The target is a DUF6894 family protein from Rhodospirillales.

Target sequence: MRRYFFQIHGERGTDDDPGGIALPGHSAAMLQAVTMCAEIGCSDGFHLGFAISVRDERGSVIGRVSVVVAAAILERRDA

Starting minibinder sequence: SKLALMNFEVTFDSPEIKKEAVDAFFELYDEVMEDPSVSDEIKKQIEEVKEEVEEFAKSNETSISFTLLFPLLN

Modelled complex:
């Protein structure tokens, strides 16, 4: 288990993650970042684009996930 | 019901991290595809992502892009 930190970059600036999350390794940390991006993008607010930088305990960036929400809101009407 | 189209770009800092992530993806892919509780629509989208991951694994690139459709509940 190692601690990973997730820094969120939005339109209005950057939110730091001072506590981090204990995870088994790099691939688990990147999956966590993708999951966080999906949760943010599906939230009640309108989120057009954002990114998450993933850092290890040394502060080294191990990867980044960015998202563009192209809201093609499709209304389905069933009979 | 409404759908959100989300375009993801995932960048790995090194070829070593890329390889670990690619290997982990295929393990997860096998588990998801064998899970009957996962809908056919979701499995179809994951199959499309798998094709992108296969090309990514063959390349020297450290960034991969893919698109997913998410249903917005409520």
């Amino acid at each position: 288990m190692r601690r990973y930190f997730f820094q969120i970059h939005g339109e209005r600036g950057t939110d730091d993650d001072p506590g981090g999350i204990a995870l088994p390794g790099h691939s688990a940390a990147m999956l966590q970042a993708v999951t966080m991006c999906a949760e943010i993008g599906c939230s009640d607010g309108f989120h057009l684009g954002f990114a998450i930088s993933v850092r290890d305990e040394r502060g080294s960036v191990i990867g980044r996930v960015s998202v563009v929400v192209a809201a093609a809101i499709l209304e389905r009407r069933d009979a | 019901s409404k759908l959100a189209l989300m375009n993801f770009e995932v960048t790995f800092d090194s070829p070593e991290i890329k390889k670990e992530a690619v290997d982990a993806f295929f393990e997860l892919y096998d588990e998801v595809m064998e899970d009957p509780s996962v809908s056919d629509e979701i499995k179809k989208q994951i199959e499309e992502v798998k094709e992108e991951v296969e090309e990514f694994a063959k390349s020297n690139e450290t960034s991969i892009s893919f698109t997913l459709l998410f249903p917005l509940l409520n």

All structures and effects on binding described here were computed, and none was measured.

## Variant 1

F12M with L72F was computed to be strongly unfavorable against the starting design, the first incumbent. Binder F12, on the first strand, had packed against M30 in a target helix, and binder loop residue L72 against target C42. The variant had no reliable pose, so neither the flexible methionine nor the bulkier phenylalanine could be singled out.

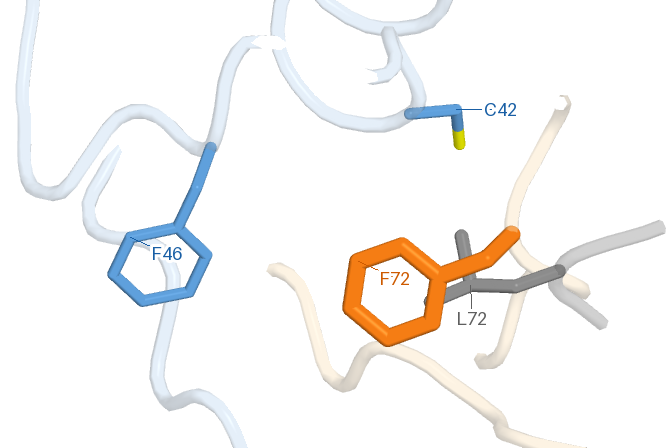
L72F near target C42 and F46, with the old side chain gray, the new one orange and target residues blue. Here and below, any dashes link polar atoms that lie close in one sampled model; the text follows the consensus of the predictions, so the two can differ.

## Variant 2

The calculation also found E9V with T11F strongly unfavorable. Binder E9 and T11 had made backbone hydrogen bonds to target S66 and R64, pairing strand with strand. Such bonds need no particular side chain, yet no convincing complex formed. Two hydrophobic groups may have suited these polar neighbors poorly.

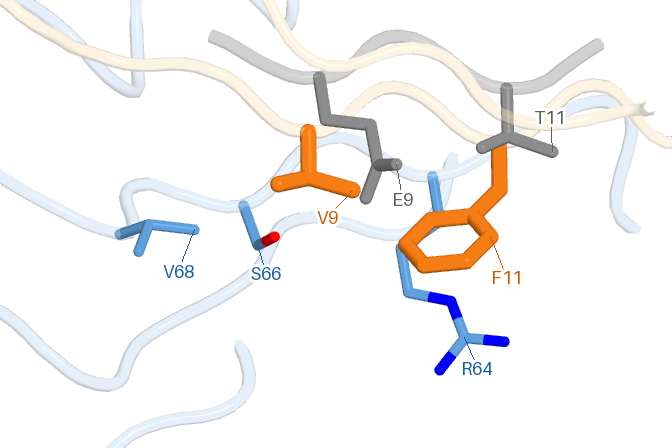
T11F and E9V beside target R64, S66 and V68.

## Variant 3

A4V with L5K was computed to be favorable and became the incumbent. Both lie early in the binder's first strand. A4 had had no steady contact, whereas valine grazed target G41 and V69. K5 kept leucine's backbone bond and packing with target A70 and also reached I73, although binder L72 left target C42. Valine's preference for strands and lysine's long aliphatic stem were both plausible contributors.

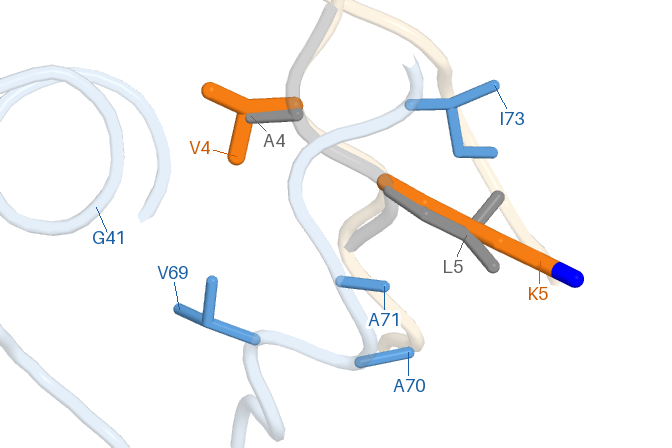
L5K and A4V with target G41, V69, A70, A71 and I73.

## Variant 4

F12L with D13A was computed to be neutral and was not kept. Binder L12 packed on target M30 as phenylalanine had. In the following loop, A13 gave up aspartate's contact with target V61 but retained the backbone bond and packing with I62. Neither the ring nor the carboxylate appeared essential.

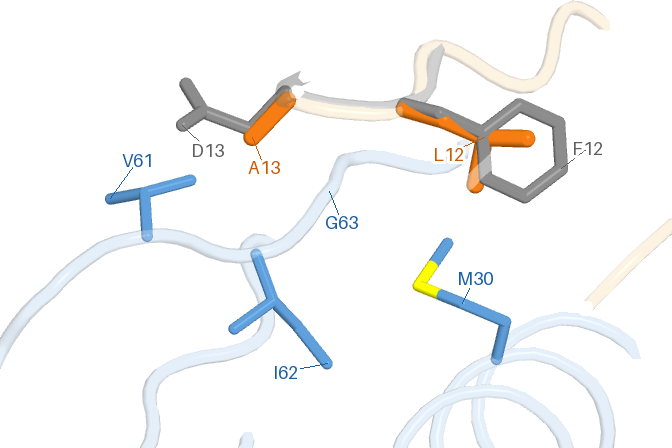
D13A and F12L near target M30, V61, I62 and G63.

## Variant 5

For K5G with E20R, the computed effect was strongly unfavorable, and the pose became uncertain. Glycine removed the binder side chain that had lain on target A70 and I73, and it tends to loosen strands. E20, in the binder's first helix, had hydrogen-bonded to target H26, and arginine reversed its charge. Either change could have been responsible.

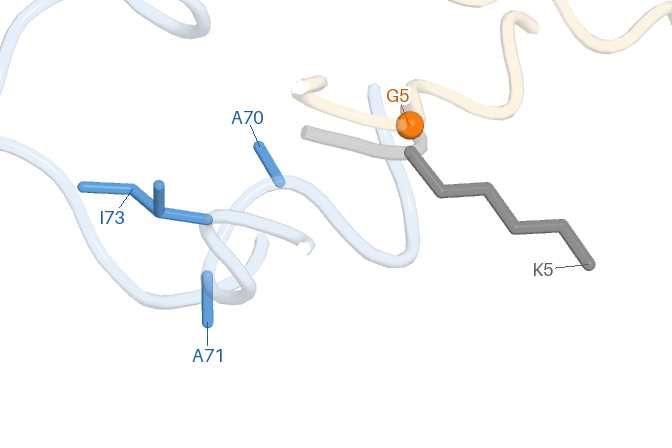
K5G beside target A70, A71 and I73.

## Variant 6

F12H with L69K was computed to be strongly unfavorable. No dependable pose remained. Histidine put a polar ring at a binder position where phenylalanine and leucine had both packed on target M30, a plausible mismatch. L69, on the binder's second strand, had only brushed target I73, so any harm from lysine might have arisen within the binder's own fold.

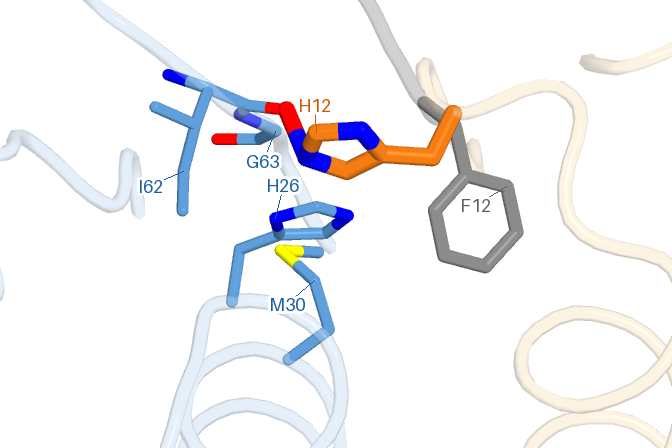
F12H near target H26, M30, I62 and G63.

## Variant 7

Together, M6L, D13A, V32I and L69I were computed to be favorable, and all passed into the new incumbent. Binder M6 had packed on target A38, G41, C42 and V67. Leucine kept G41 and V67 and traded the helical A38 and C42 for V69 on the target strand. Meanwhile binder V4 settled against target C42 and V69, and binder K5 gained target A71.

A13 again held target I62, while I32, in the binder's first helix, and I69 had no steady target contacts. Better nesting of the strand's early residues was a reasonable explanation, but no substitution was isolated.

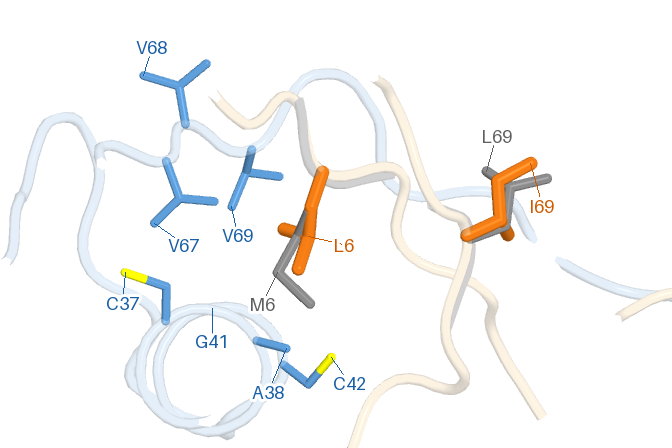
M6L and L69I, with target residues including A38, G41, C42, V67 and V69.

## Variant 8

V4F with A13P came out strongly unfavorable in the calculation. Binder F4 kept target C42 but lost V69. P13 still packed on target I62 but lost the backbone bond, consistent with proline's lack of an amide hydrogen. Binder L6 gained target A38 and C42, but binder K5 stopped packing on target A70, and binder L72 and L73 lost their packing and backbone bond, respectively, with C42. Both ends of the paired strand had been disturbed.

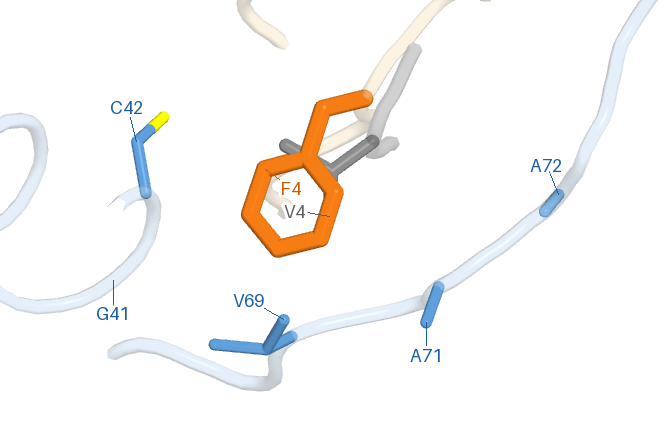
V4F among target G41, C42, V69, A71 and A72.

## Variant 9

The combination of V4L, A13G, E20K and P71N was computed to be strongly unfavorable. In the incumbent binder, V4 had packed on target C42 and V69, A13 had held I62, E20 had bonded to H26 and the S27 backbone, and P71 on the second strand had grazed C42. The variant could not be placed reliably. Added backbone flexibility and the charge reversal were both suspects.

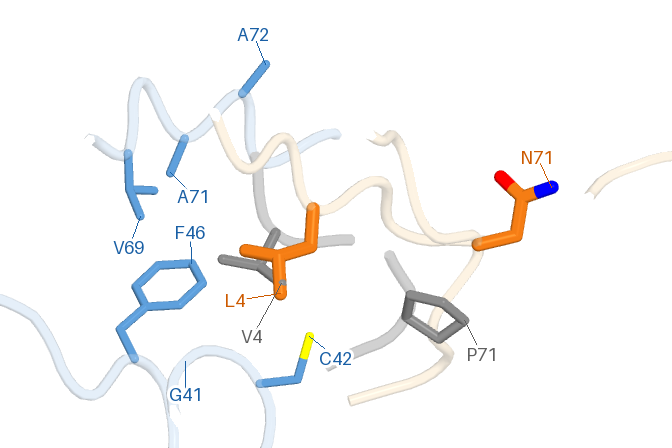
V4L and P71N near target G41, C42, F46 and V69.

## Variant 10

V4F with E9H made essentially no computed difference, and the incumbent stayed. Binder F4 again touched target C42 without V69, and H9 preserved the backbone bond to target S66. Binder N7, F8 and L72 lost packing on target V68, C37 and C42, respectively, at no evident cost. Since F4 was tolerated here, proline became the likelier culprit in variant 8.

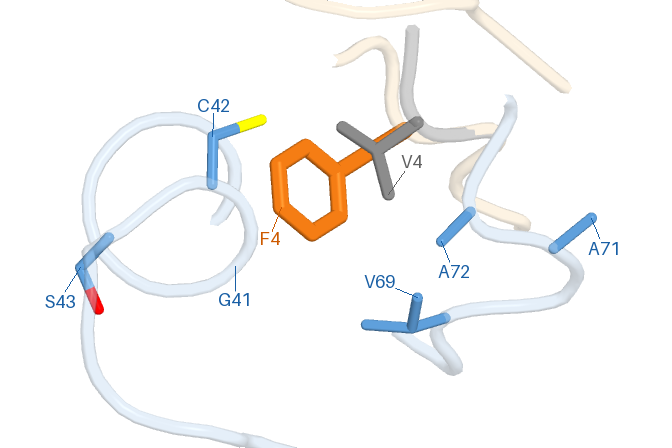
V4F beside target G41, C42, S43 and V69.

## Variant 11

V4K, E20R, A21L and L72I were jointly computed to be strongly unfavorable, with no trustworthy pose. Lysine brought charge to a binder position that had packed on nonpolar target C42 and V69, and arginine again replaced the partner of target H26. Binder A21, in the first helix, had only skimmed target S27, while binder L72 had rested on C42. The effects could not be separated.

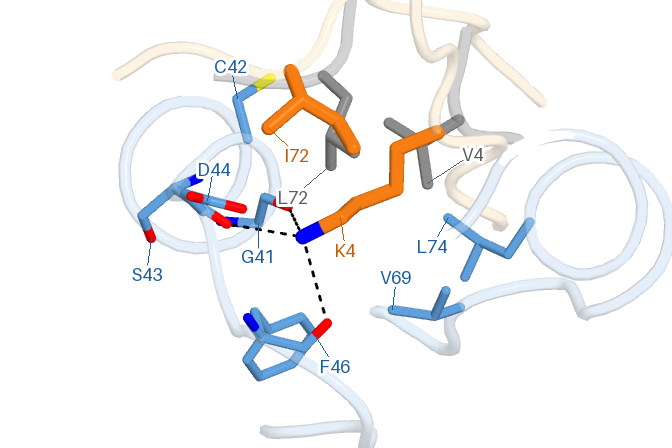
V4K and L72I near target C42, D44, F46, V69 and L74.

## Variant 12

The computed outcome of N7P with A13G was strongly unfavorable. Binder P7 retained packing and a backbone bond with target V68, though proline can only accept such a bond and fits poorly within strands. G13 kept its bond to target I62 but lost the packing that alanine's methyl had supplied. Binder L6 gained target A38, but binder L3 lost its backbone bond to target I73 and binder V4 left C42 and V69, suggesting that the start of the strand had shifted.

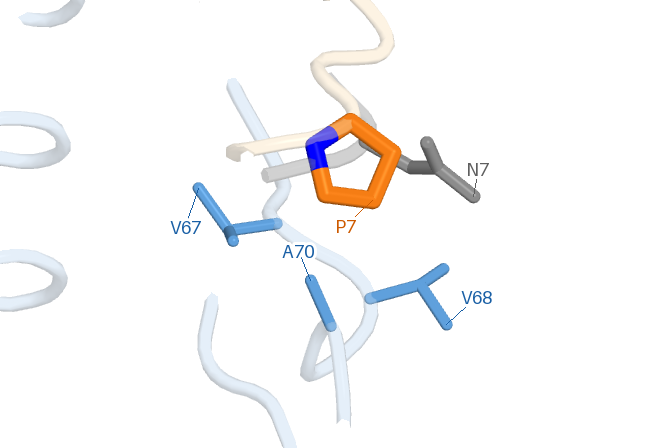
N7P opposite target V67, V68 and A70.

## Variant 13

V10Y with A13K was computed to be strongly unfavorable. Binder V10 had packed on V65 of the target strand, and binder A13 on target I62. The modelled complex became unreliable. Tyrosine may have been too large or polar for the space beside V65, although the lysine could also have interfered.

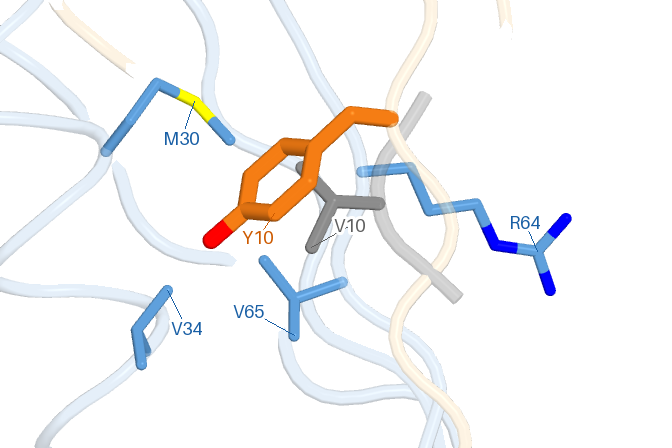
V10Y near target M30, V34, R64 and V65.

## Variant 14

E9H with V10L proved neutral in the calculation and was not adopted. Binder H9 again kept the backbone bond to target S66. L10 retained target V65 and extended to V34 on the helix, while binder N7 lost packing on target V68. Position 10 evidently had room for a somewhat larger aliphatic group, though the added contact brought the pair no predicted gain.

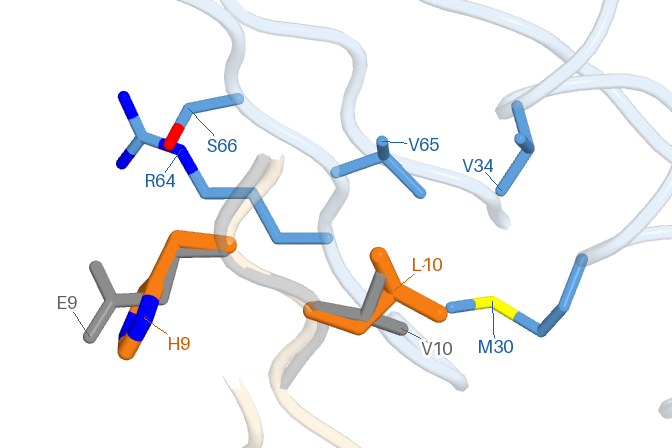
V10L and E9H with target M30, V34, R64, V65 and S66.

## Variant 15

E9K with A21R was computed to be strongly unfavorable. Binder K9 kept the backbone bond to target S66, and R21 turned alanine's glancing contact with target S27 into packing and a hydrogen bond. However, binder V4 lost target C42 and V69, and binder N7 stopped packing on V68. Lysine near target R64 may have been repelled, or arginine may have displaced the binder; the local contacts alone did not explain the drop.

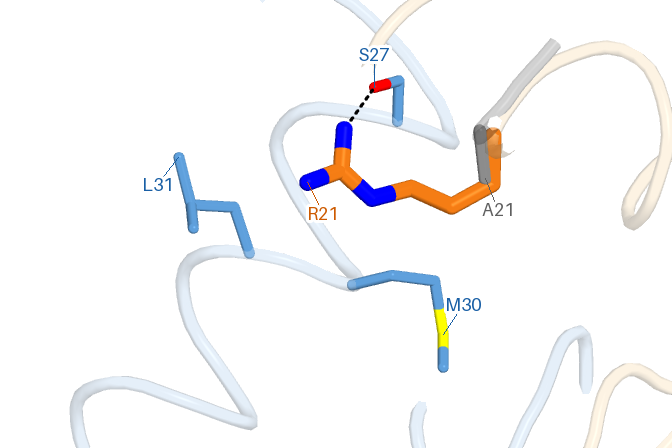
A21R beside target S27, M30 and L31.

## Variant 16

For F8N with V10A, the prediction was strongly unfavorable. Binder F8 had bridged target V34, C37 and A38 on the helix and V67 on the strand, with binder V10 alongside on V65. A small polar group and a methyl would have left much of this hydrophobic surface uncovered, which probably explained the absence of a credible pose.

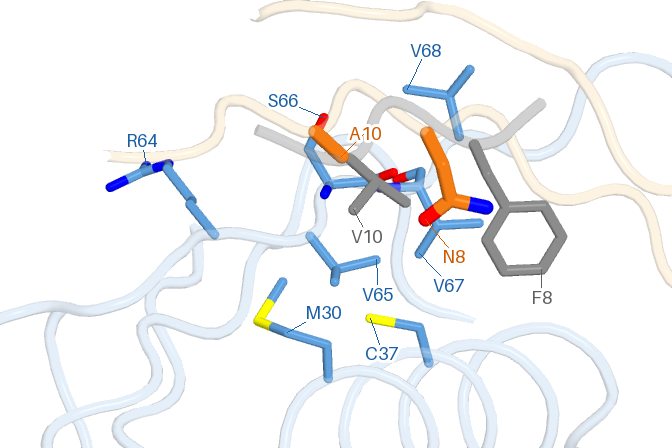
F8N and V10A, laid onto the earlier design's pose, near target M30, C37, V65 and V67.

## Variant 17

F8M with E20R was computed to be strongly unfavorable. Binder M8 kept target C37 and A38 but lost V34 and V67, so it no longer bridged helix and strand. R20 lost the hydrogen bonds to target H26 and S27 and merely grazed S27. Binder L6 gained target C42, but binder V4 left C42 and V69, and binder K5 stopped packing on A71. Both substitutions removed contacts, and either might have accounted for the result.

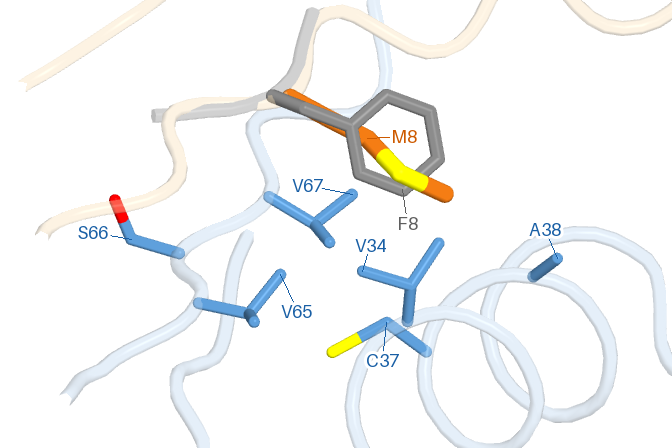
F8M among target V34, C37, A38, V65 and V67.

## Variant 18

F70L with L72A was computed to be favorable and replaced the incumbent. On the binder's second strand, L70 kept phenylalanine's contact with target C42 but gave up A38, and A72 only brushed C42. Binder V4, N7 and F8 also lost packing on target V69, V68 and V34, respectively. These losses did not explain the gain, though smaller side chains might have eased crowding at the end of the target helix.

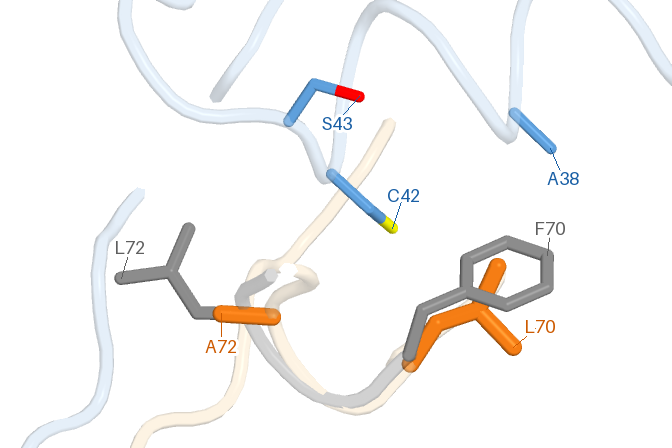
F70L and L72A near target A38, C42 and S43.

## What the target wants

Variant 18 was the best design overall, predicted to be far more favorable than the start and to form a confidently placed interface. It carried A4V, L5K, M6L, D13A, V32I, L69I, F70L and L72A.

Final sequence: SKLVKLNFEVTFASPEIKKEAVDAFFELYDEIMEDPSVSDEIKKQIEEVKEEVEEFAKSNETSISFTLILPALN

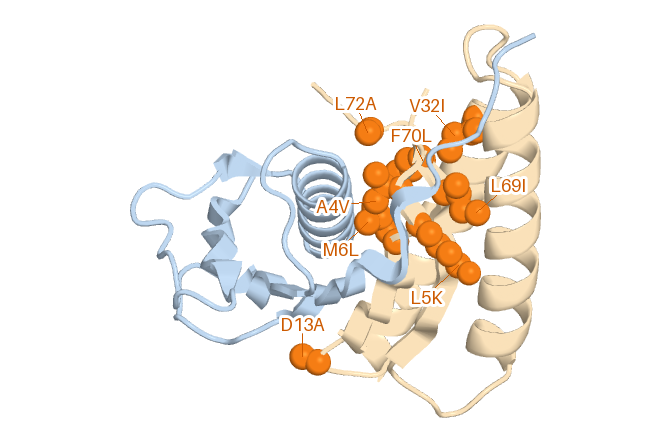
The final complex, with the target pale blue, the binder pale orange and side chains that differ from the start as orange spheres.

The predictions favored a binder that pairs a strand with the target's, through backbone bonds from binder positions 3, 5, 7, 9, 11 and 13 to target I73, A70 and A71, V68, S66, R64 and I62. The intervening side chains formed a hydrophobic face: valine at 4 on target C42, leucine at 6 on G41, V67 and V69, phenylalanine at 8 spanning C37, A38 and V67, valine or leucine at 10 on V65, and phenylalanine or leucine at 12 on M30.

Around that core, the models favored lysine at binder position 5 over target A70, alanine at 13 against I62, and glutamate at 20 bonded to H26, where binder I17 also packed. Beside target C42, they preferred the smaller L70 and A72 as a pair, with binder L73 adding packing and a backbone bond.

They disfavored variants with proline or glycine along the paired segment, polar groups on its hydrophobic face, a replacement for binder F8, or positive charge at binder position 20. Each of these came with other substitutions, so the individual warnings remained inferences.